User: The target is the flagellar secretion chaperone FliS from a candidate division Zixibacteria bacterium.

Target sequence: MNNHLRTYQQMHISGLNQKELIVILYSGALRFIEEGRVLILKKDVPGTHEKLSKARNIFIHLLSTLDMETGGEFAIKLSSLYAYFIEKITMANATKNVEELDEIVPFIKDIKEAWEKIDINGEDIPDSKKMSRMEPVQVFSAEA

Starting minibinder: NFFLNLKMSPELAEKLAQALQNYDEKFEELEETEDDEEKEEAEKEADEAFDELVDVVLEVFSQ

Predicted structure:
């Protein structure tokens, strides 16, 4: 029996593995961003658009599924991060500038790691302090 | 329940399980491949399976 199949049957029954679905989407976004990055450098405009649109679409869906009523400050902060990722991916595609992508990848990786480390005893929410340090404040103030 | 608005029909759950199993099989084939030409094809198949898996997971987030 394959671990993936058993895990999803458990998800269907218990709902405990929602974080694994989220991690899959983060992994997908990171792969699409890297592929888009390579295609920008190769000057492949249609390929860049395809891959970056897929990455952007992942964050659009993640944003749309946030429960702002039950998620509180965590959901608010995460929604701001998703909007920021969507904006940067859009700009990278429009300007063909890999630096827009390189800026967000560390944040996406950090959030993915945070999801992976959640101890799902029931319905725990990730540590809000850790999520706060992932905000892109430095981006807005980086120009000297 | 997480702070997410997720729901999954039995049909979607089965679709997700199959997509995960397919990806796991393609990834395992890729990891077992040593020949350069076969590796390129195995990478393409694993990438396609992963894209399909992502699409199915997005379907869950769209319900």
């Amino acid at each position: 029996m394959n671990n993936h199949l058993r895990t999803y049957q458990q998800m269907h029954i218990s709902g405990l593995n929602q974080k694994e679905l989220i991690v899959i989407l983060y992994s997908g976004a990171l792969r699409f961003i890297e592929e888009g990055r390579v295609l920008i450098l190769k000057k492949d405009v249609p390929g860049t658009h395809e891959k970056l649109s897929k990455a952007r679409n992942i964050f659009i869906h993640l944003l749309s599924t946030l429960d702002m009523e039950t998620g509180g400050e965590f959901a608010i902060k995460l929604s701001s991060l998703y909007a920021y990722f969507i904006e940067k991916i859009t700009m990278a595609n429009a300007t063909k500038n890999v630096e827009e992508l390189d800026e967000i990848v560390p944040f996406i990786k950090d959030i993915k790691e945070a999801w992976e480390k959640i101890d799902i005893n029931g319905e725990d929410i990730p540590d809000s302090k850790k999520m706060s340090r992932m905000e892109p404040v430095q981006v807005f103030s980086a120009e000297a | 329940n997480f702070f997410l608005n997720l729901k999954m029909s039995p049909e979607l759950a089965e679709k997700l399980a199959q997509a995960l199993q397919n990806y796991d099989e393609k990834f395992e084939e890729l990891e077992e491949t040593e020949d350069d030409e076969e590796k390129e094809e195995a990478e393409k198949e694993a990438d396609e399976a992963f894209d399909e898996l992502v699409d199915v997971v997005l379907e869950v987030f769209s319900q």

All structures and outcomes here come from computed predictions, not from measurements.

The first step changes the binder's Leu16 to Glu, Tyr23 to Arg and Asp51 to Asn. Leu16 rests on target Leu21, Tyr23 grazes Arg31, and Asp51 forms a salt bridge with Lys54. Is this a move backward?

Expert: No, the prediction is more like standing still, so the start remains the working design. Glu16 keeps target Leu21 and hydrogen-bonds to His12, Arg23 has no lasting contact, and Asn51 only brushes Arg31. Gains and losses may cancel.

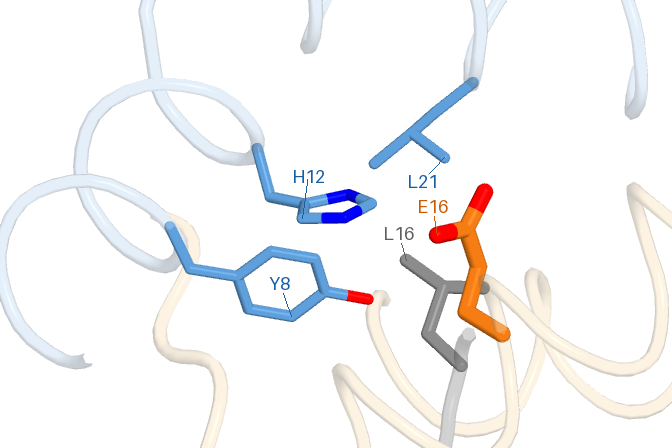
Leu16 to Glu near target Tyr8, His12 and Leu21, with the old side chain gray, the new one orange and target residues blue. These views use one predicted model apiece and draw its polar contacts as dashes; the discussion ignores those that don't recur across predictions.

User: Suppose we introduce Leu6 to Asn, Ala13 to Met and Leu16 to Phe. Leu6 lies against target Gln18 and Thr65, Leu16 against Leu21, and Ala13 has no regular partner. What happens?

Expert: Binding is predicted to weaken. Asn6 hardly reaches target Gln18, Met13 finds no partner, and Phe16 stays on Leu21. The binder shifts and its opening loop rearranges. Losing Leu6's packing may matter, but the edits aren't separated.

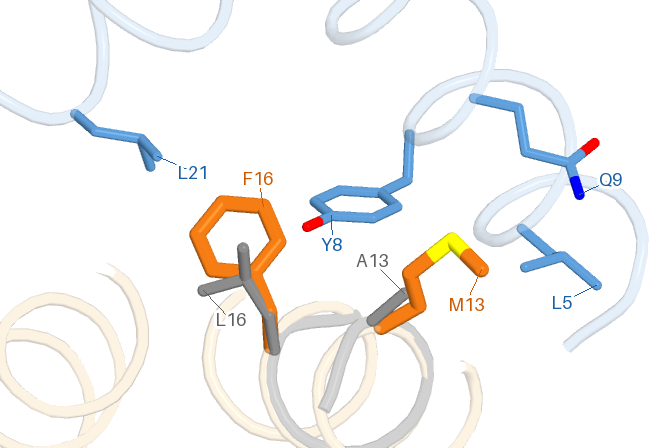
Leu16 to Phe and Ala13 to Met near target Leu5, Tyr8, Gln9 and Leu21, with the old binder overlaid on the new pose.

User: In the binder's second helix, Phe61 contacts target Ile22, Leu25, Leu62 and Thr65. What does Phe61 to Met do to affinity?

Expert: It reduces predicted affinity. Met61 keeps only target Leu25 and Thr65, and as the pose shifts, binder Asn5 loses its backbone hydrogen bond to Thr65. A slender chain probably fills this hydrophobic site less well than a ring.

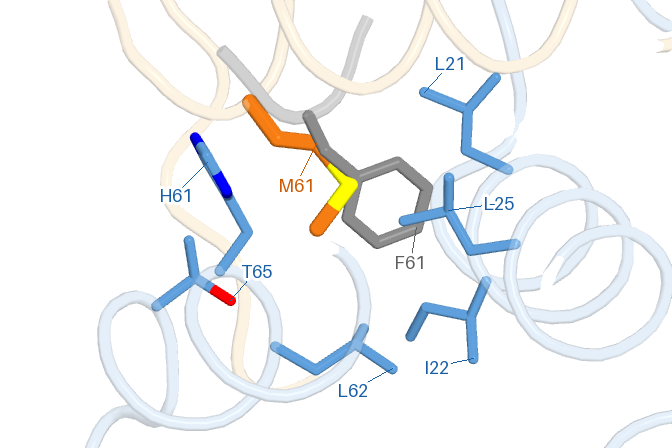
Phe61 to Met among target Ile22, Leu25, Leu62 and Thr65.

User: Binder Leu58 sits against target Leu25, Ile58 and His61. Does Leu58 to Trp hold the target more firmly?

Expert: No, far less firmly in the prediction. No reliable bound arrangement emerges, so new contacts can't be read. The site may fit leucine too closely to accept a bulky indole.

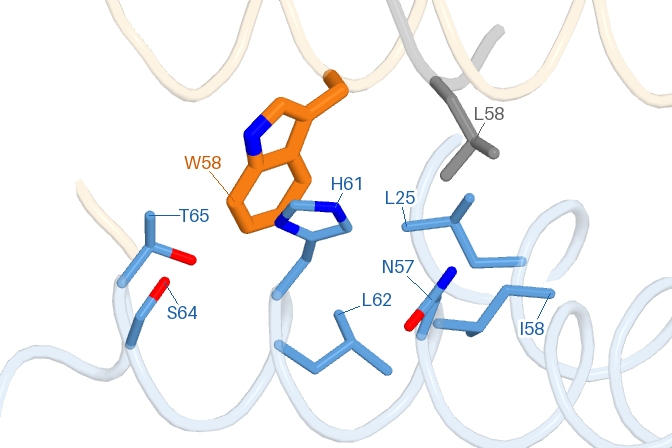
Leu58 to Trp near target Leu25, Ile58 and His61.

User: I'm worried Phe61 to Ala, removing the ring from target Ile22, Leu25, Leu62 and Thr65, might wreck binding. Should I be?

Expert: Yes, binding is predicted to worsen greatly, and the binder's placement becomes uncertain. A methyl group presumably leaves even more of the site empty than methionine does.

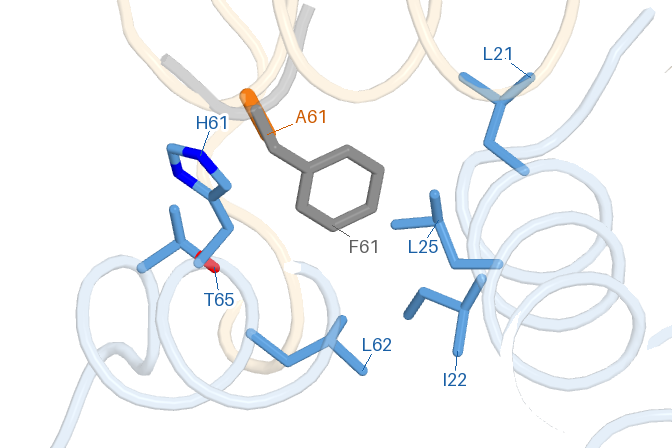
Phe61 to Ala among target Ile22, Leu25, Leu62 and Thr65.

User: Binder Val57 touches target Leu21, Ile24 and Leu25. Does Val57 to Thr improve affinity?

Expert: Yes, predicted affinity improves, and this becomes the working design. Threonine, similar in shape but carrying a hydroxyl, touches the same residues. The pose shifts and binder Phe3 leaves target Leu66. These contacts don't explain the gain.

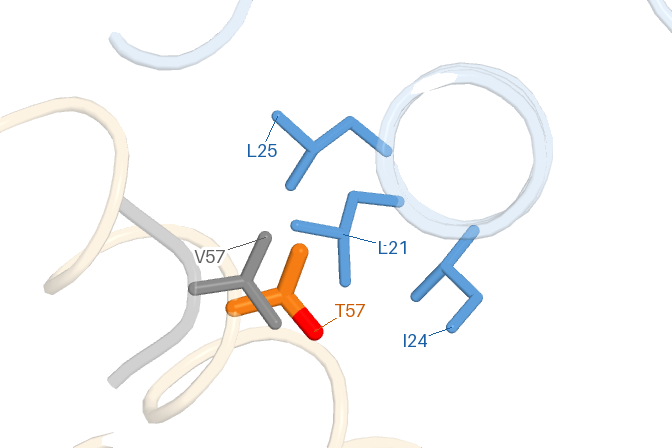
Val57 to Thr beside target Leu21, Ile24 and Leu25.

User: Binder Asn1 now has no stable target contact. Would Asn1 to Gln be a setback?

Expert: No, predicted binding holds level, and the edit isn't kept. Gln1 finds no lasting partner either, so the extra length seems to add nothing in this pose.

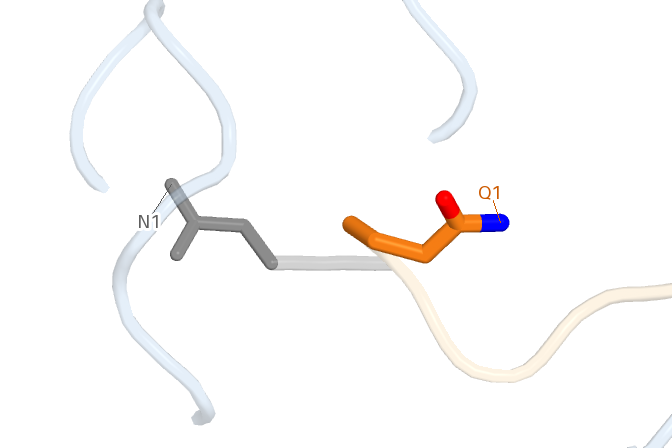
Asn1 to Gln, with the old binder overlaid on the new pose and no target residue close enough to draw.

User: Suppose we make Phe2 to Arg, Thr57 to Val and Ser62 to Ala. Phe2 contacts target Gln18, Lys19 and Trp115, Thr57 touches Leu21, Ile24 and Leu25, and Ser62 hydrogen-bonds to His61. What follows?

Expert: Binding is expected to weaken. In a shifted pose, Arg2 only skims target Asp67, Thr70 and Gly71, Val57 keeps the same neighbours, and Ala62 loses the hydrogen bond. Undoing the threonine edit probably contributes, and the lost ring and hydrogen bond may too.

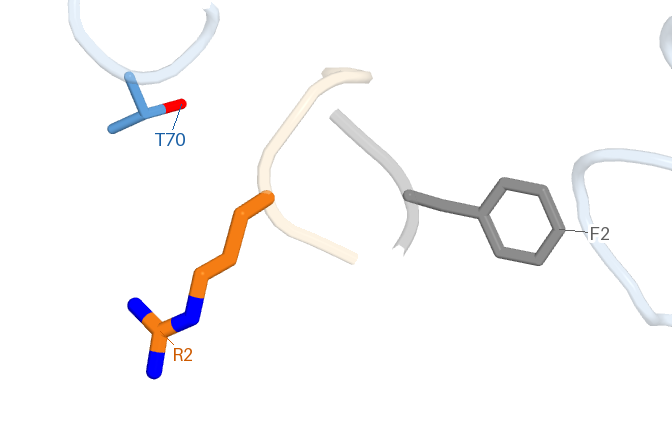
Phe2 to Arg near target Thr70, with the old binder overlaid on the new pose.

User: Binder Glu14 grazes target Gln9, Leu20 rests on Tyr8, and Leu53 on Ile24. What do Glu14 to Trp, Leu20 to Tyr and Leu53 to His do to affinity?

Expert: They lower predicted affinity. Trp14 meets target Leu5, Tyr20 reaches His4 and Tyr8, and His53 stays on Ile24. The pose shifts and the binder's first helix gains contacts, so the loss has no clear explanation, though polar histidine may suit Ile24 poorly.

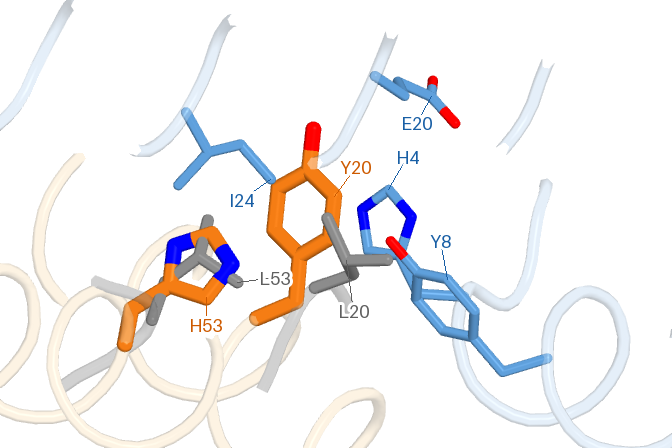
Leu20 to Tyr and Leu53 to His near target His4, Tyr8, Glu20 and Ile24.

User: Binder Phe3 touches target Gly71 and Phe74 and bonds backbone to backbone with Asp67. Asp47 forms a salt bridge with Arg31, and Phe50 covers Ser27, Gly28 and Arg31. Do Phe3 to Tyr, Asp47 to Asn and Phe50 to Glu give a firmer hold?

Expert: Yes, the modelled hold is firmer, and all three enter the working design. The loop repositions: Tyr3 nestles among target Ile22, Leu62, Thr65, Leu66 and Trp115 and hydrogen-bonds to Tyr82 and Gln18, while binder Phe2 takes over Asp67 and Phe74. Glu50 forms a salt bridge with Arg31, and Asn47 a hydrogen bond involving backbone. Burying a ring with a satisfied hydroxyl and pairing opposite charges could both help, but neither is isolated.

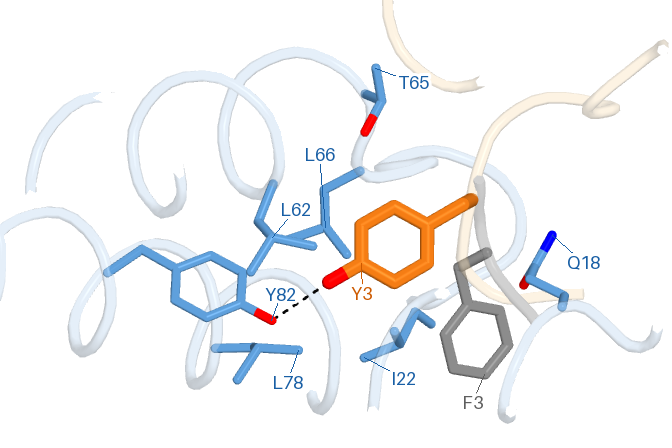
Phe3 to Tyr among target Gln18, Ile22, Leu62, Leu66 and Tyr82.

User: Binder Leu58 still lies against target Leu25, Ile58 and His61. Should I worry about Leu58 to Met?

Expert: Yes, predicted binding worsens sharply. Met58 has the same partners, but the pose shifts and binder Phe2 loses target Ile125. The contacts hardly account for so large a drop. With the tryptophan result, it suggests that leucine's branched shape matters.

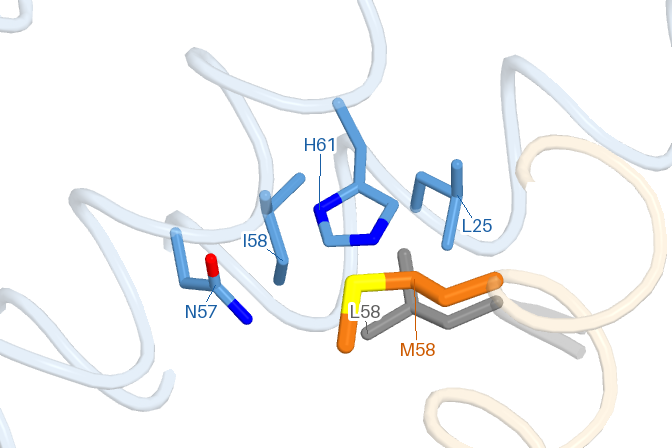
Leu58 to Met near target Leu25, Asn57, Ile58 and His61.

User: Binder Leu4 bonds backbone to backbone with target Thr65 and leans on Asp67. Does Leu4 to Asn improve affinity?

Expert: No, computed affinity is steady, so Leu4 stays. Asn4 keeps both contacts and adds a hydrogen bond to target Leu66's backbone. This position probably works mainly through its main chain.

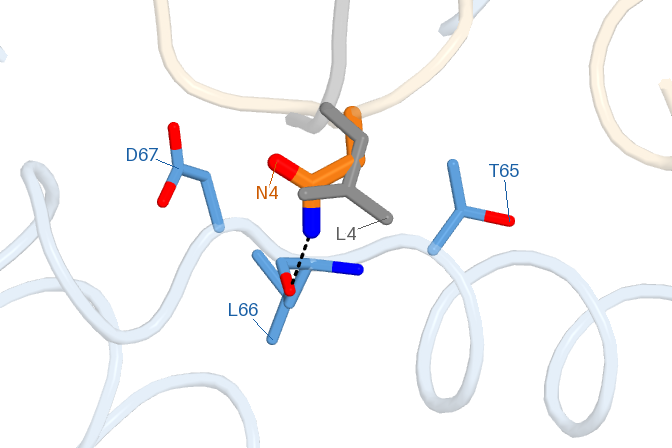
Leu4 to Asn beside target Thr65, Leu66 and Asp67.

User: Binder Met8, in the loop, has no consistent target partner. Would Met8 to Ala be a move backward?

Expert: No, the prediction barely moves, and Met8 stays. Ala8 touches target Ile13, while binder Glu50 loses its packing against Arg31. The long side chain seems dispensable in this pose.

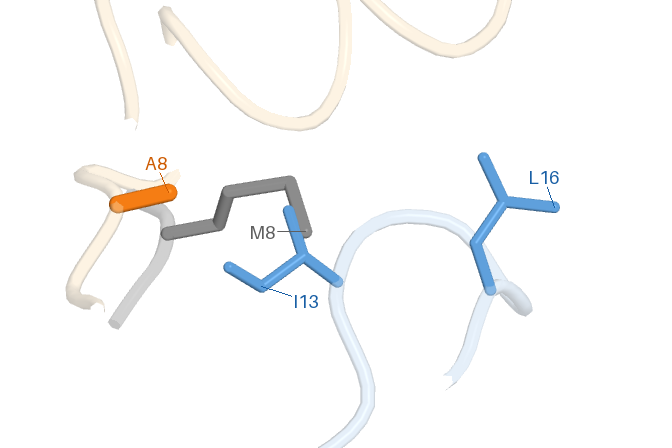
Met8 to Ala near target Ile13 and Leu16.

User: Suppose we introduce Met8 to Leu, Asp24 to Glu and Glu50 to Arg. Met8 lacks a partner, Asp24 grazes target Met1, and Glu50 pairs with Arg31. What happens?

Expert: Binding is predicted to weaken greatly, with no trustworthy pose. Swapping a salt bridge for a positive charge facing target Arg31 is the likeliest cause, though the other edits may contribute.

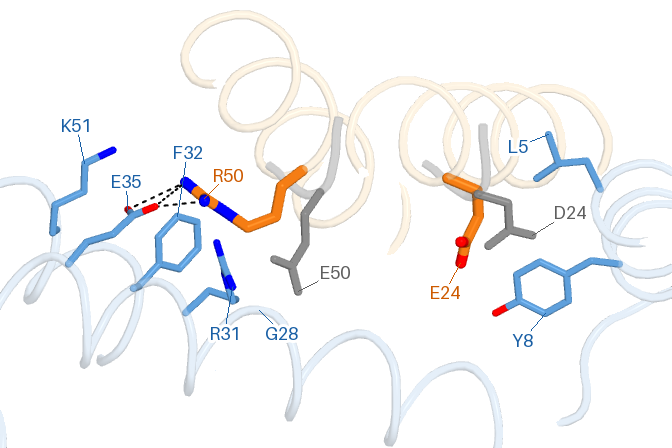
Glu50 to Arg and Asp24 to Glu near target Leu5, Tyr8, Arg31 and Phe32.

User: What do Asn1 to Gln, Phe2 to Leu and Leu20 to His do to affinity? Asn1 now brushes target Gln18, Asp67 and Thr70. Phe2 contacts Phe74, Trp115, Ile125 and Pro126, with backbone bonds to Gln18 and Asp67. Leu20 touches Leu5.

Expert: They raise predicted affinity and join the working design. Gln1 hydrogen-bonds to target Gly15 and Thr70. Leu2 fits among Leu66, Phe74, Ala75 and Trp115, keeping the Asp67 bond. His20 packs against and hydrogen-bonds to His4 and Tyr8. Better anchoring of both the loop and the first helix may explain it, but no single edit can take the credit.

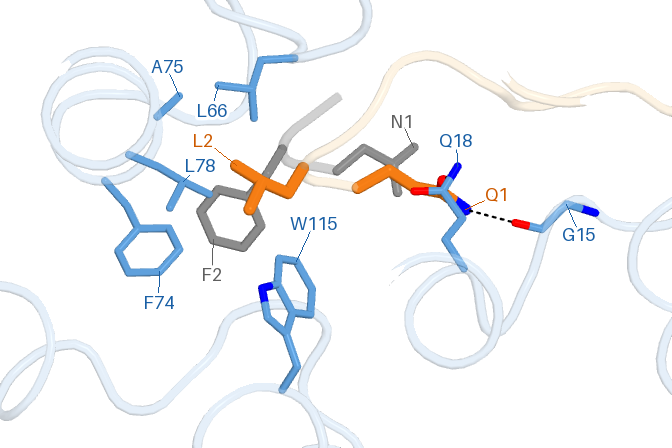
Phe2 to Leu and Asn1 to Gln near target Gly15, Leu66, Phe74, Ala75 and Trp115.

User: Binder Asp51 now forms a salt bridge with target Arg31 and touches Phe32. Does Asp51 to Gly bind more firmly?

Expert: No, less firmly in the prediction. Gly51 scarcely reaches target Phe32, and both the salt bridge and binder Asn47's hydrogen bond to Arg31 disappear. Asparagine was tolerated here alongside other edits in an earlier pose, so glycine's missing side chain and helix-loosening flexibility may matter as well as charge.

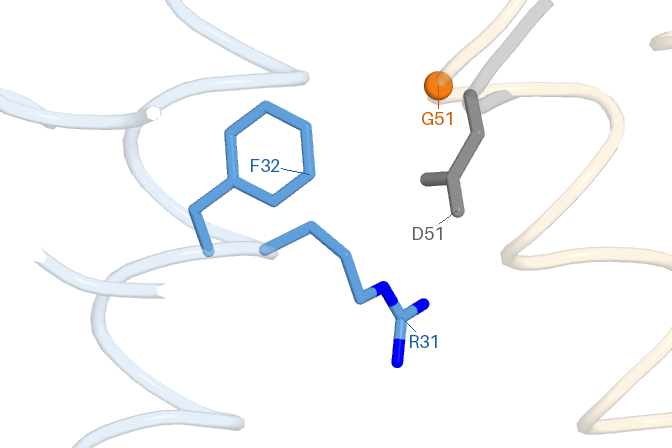
Asp51 to Gly beside target Arg31 and Phe32.

User: Should I worry about Lys7 to Asn, Glu28 to Asp and Leu58 to Met together? Lys7 and Glu28 have no steady partners, while Leu58 contacts target Leu25, Ile58 and His61.

Expert: Yes, binding is predicted to worsen. Asn7 and Asp28 remain unengaged, and Met58 adds target Asn57. Binder Leu2 loses target Phe74 and Ala75, while Tyr3 moves from Ile22 toward Gly71 and Phe74. Met58 is the main suspect, given its earlier result alone.

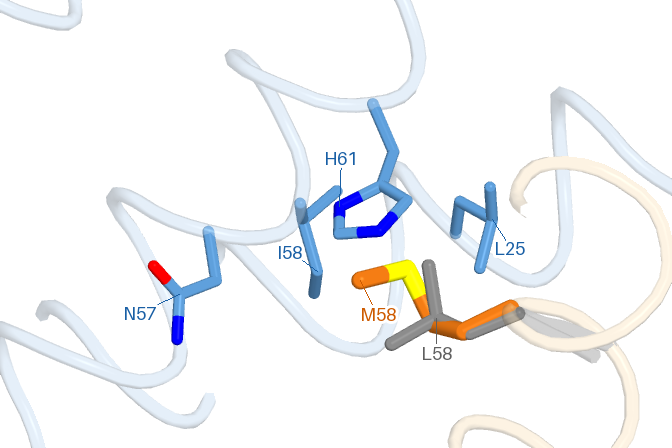
Leu58 to Met beside target Leu25, Asn57, Ile58 and His61.

User: Which design comes out best, and what does this target want?

Expert: The best carries Asn1 to Gln, Phe2 to Leu, Phe3 to Tyr, Leu20 to His, Asp47 to Asn, Phe50 to Glu and Val57 to Thr. It is predicted to bind far better than the start, with a confidently modelled interface.

Final sequence: QLYLNLKMSPELAEKLAQAHQNYDEKFEELEETEDDEEKEEAEKEANEAEDELVDVTLEVFSQ

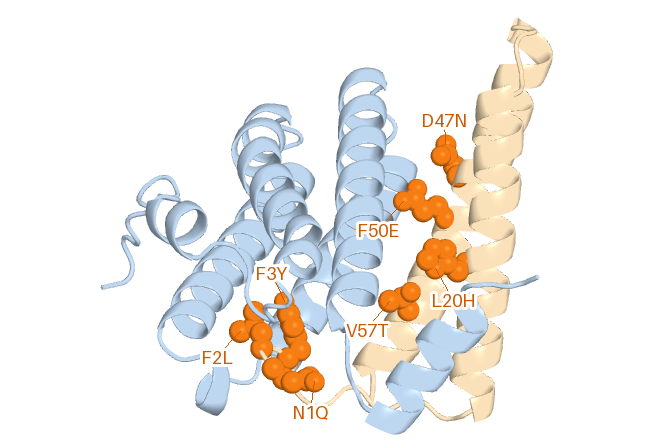
The whole final complex, target pale blue and binder pale orange, with side chains that differ from the start as orange spheres.

The predictions favor binder Leu58 and Phe61 on the hydrophobic surface around target Leu25, with threonine rather than valine at 57. In the opening loop, they favor hydrophobic Leu2 near target Phe74 and Trp115, Tyr3 reaching target Tyr82, and backbone bonds to target Thr65 and Asp67. They also favor acidic Glu50 and Asp51 facing target Arg31, and a hydrogen-bonding His20 beside target His4 and Tyr8. Support for Leu2, Tyr3, His20 and Glu50 comes only from grouped edits.

Binder positions 4 and 8 appear more forgiving. The predictions argue against shrinking Phe61, replacing Leu58 with methionine or tryptophan, putting glycine at 51 and, less certainly, placing arginine at 2 or 50.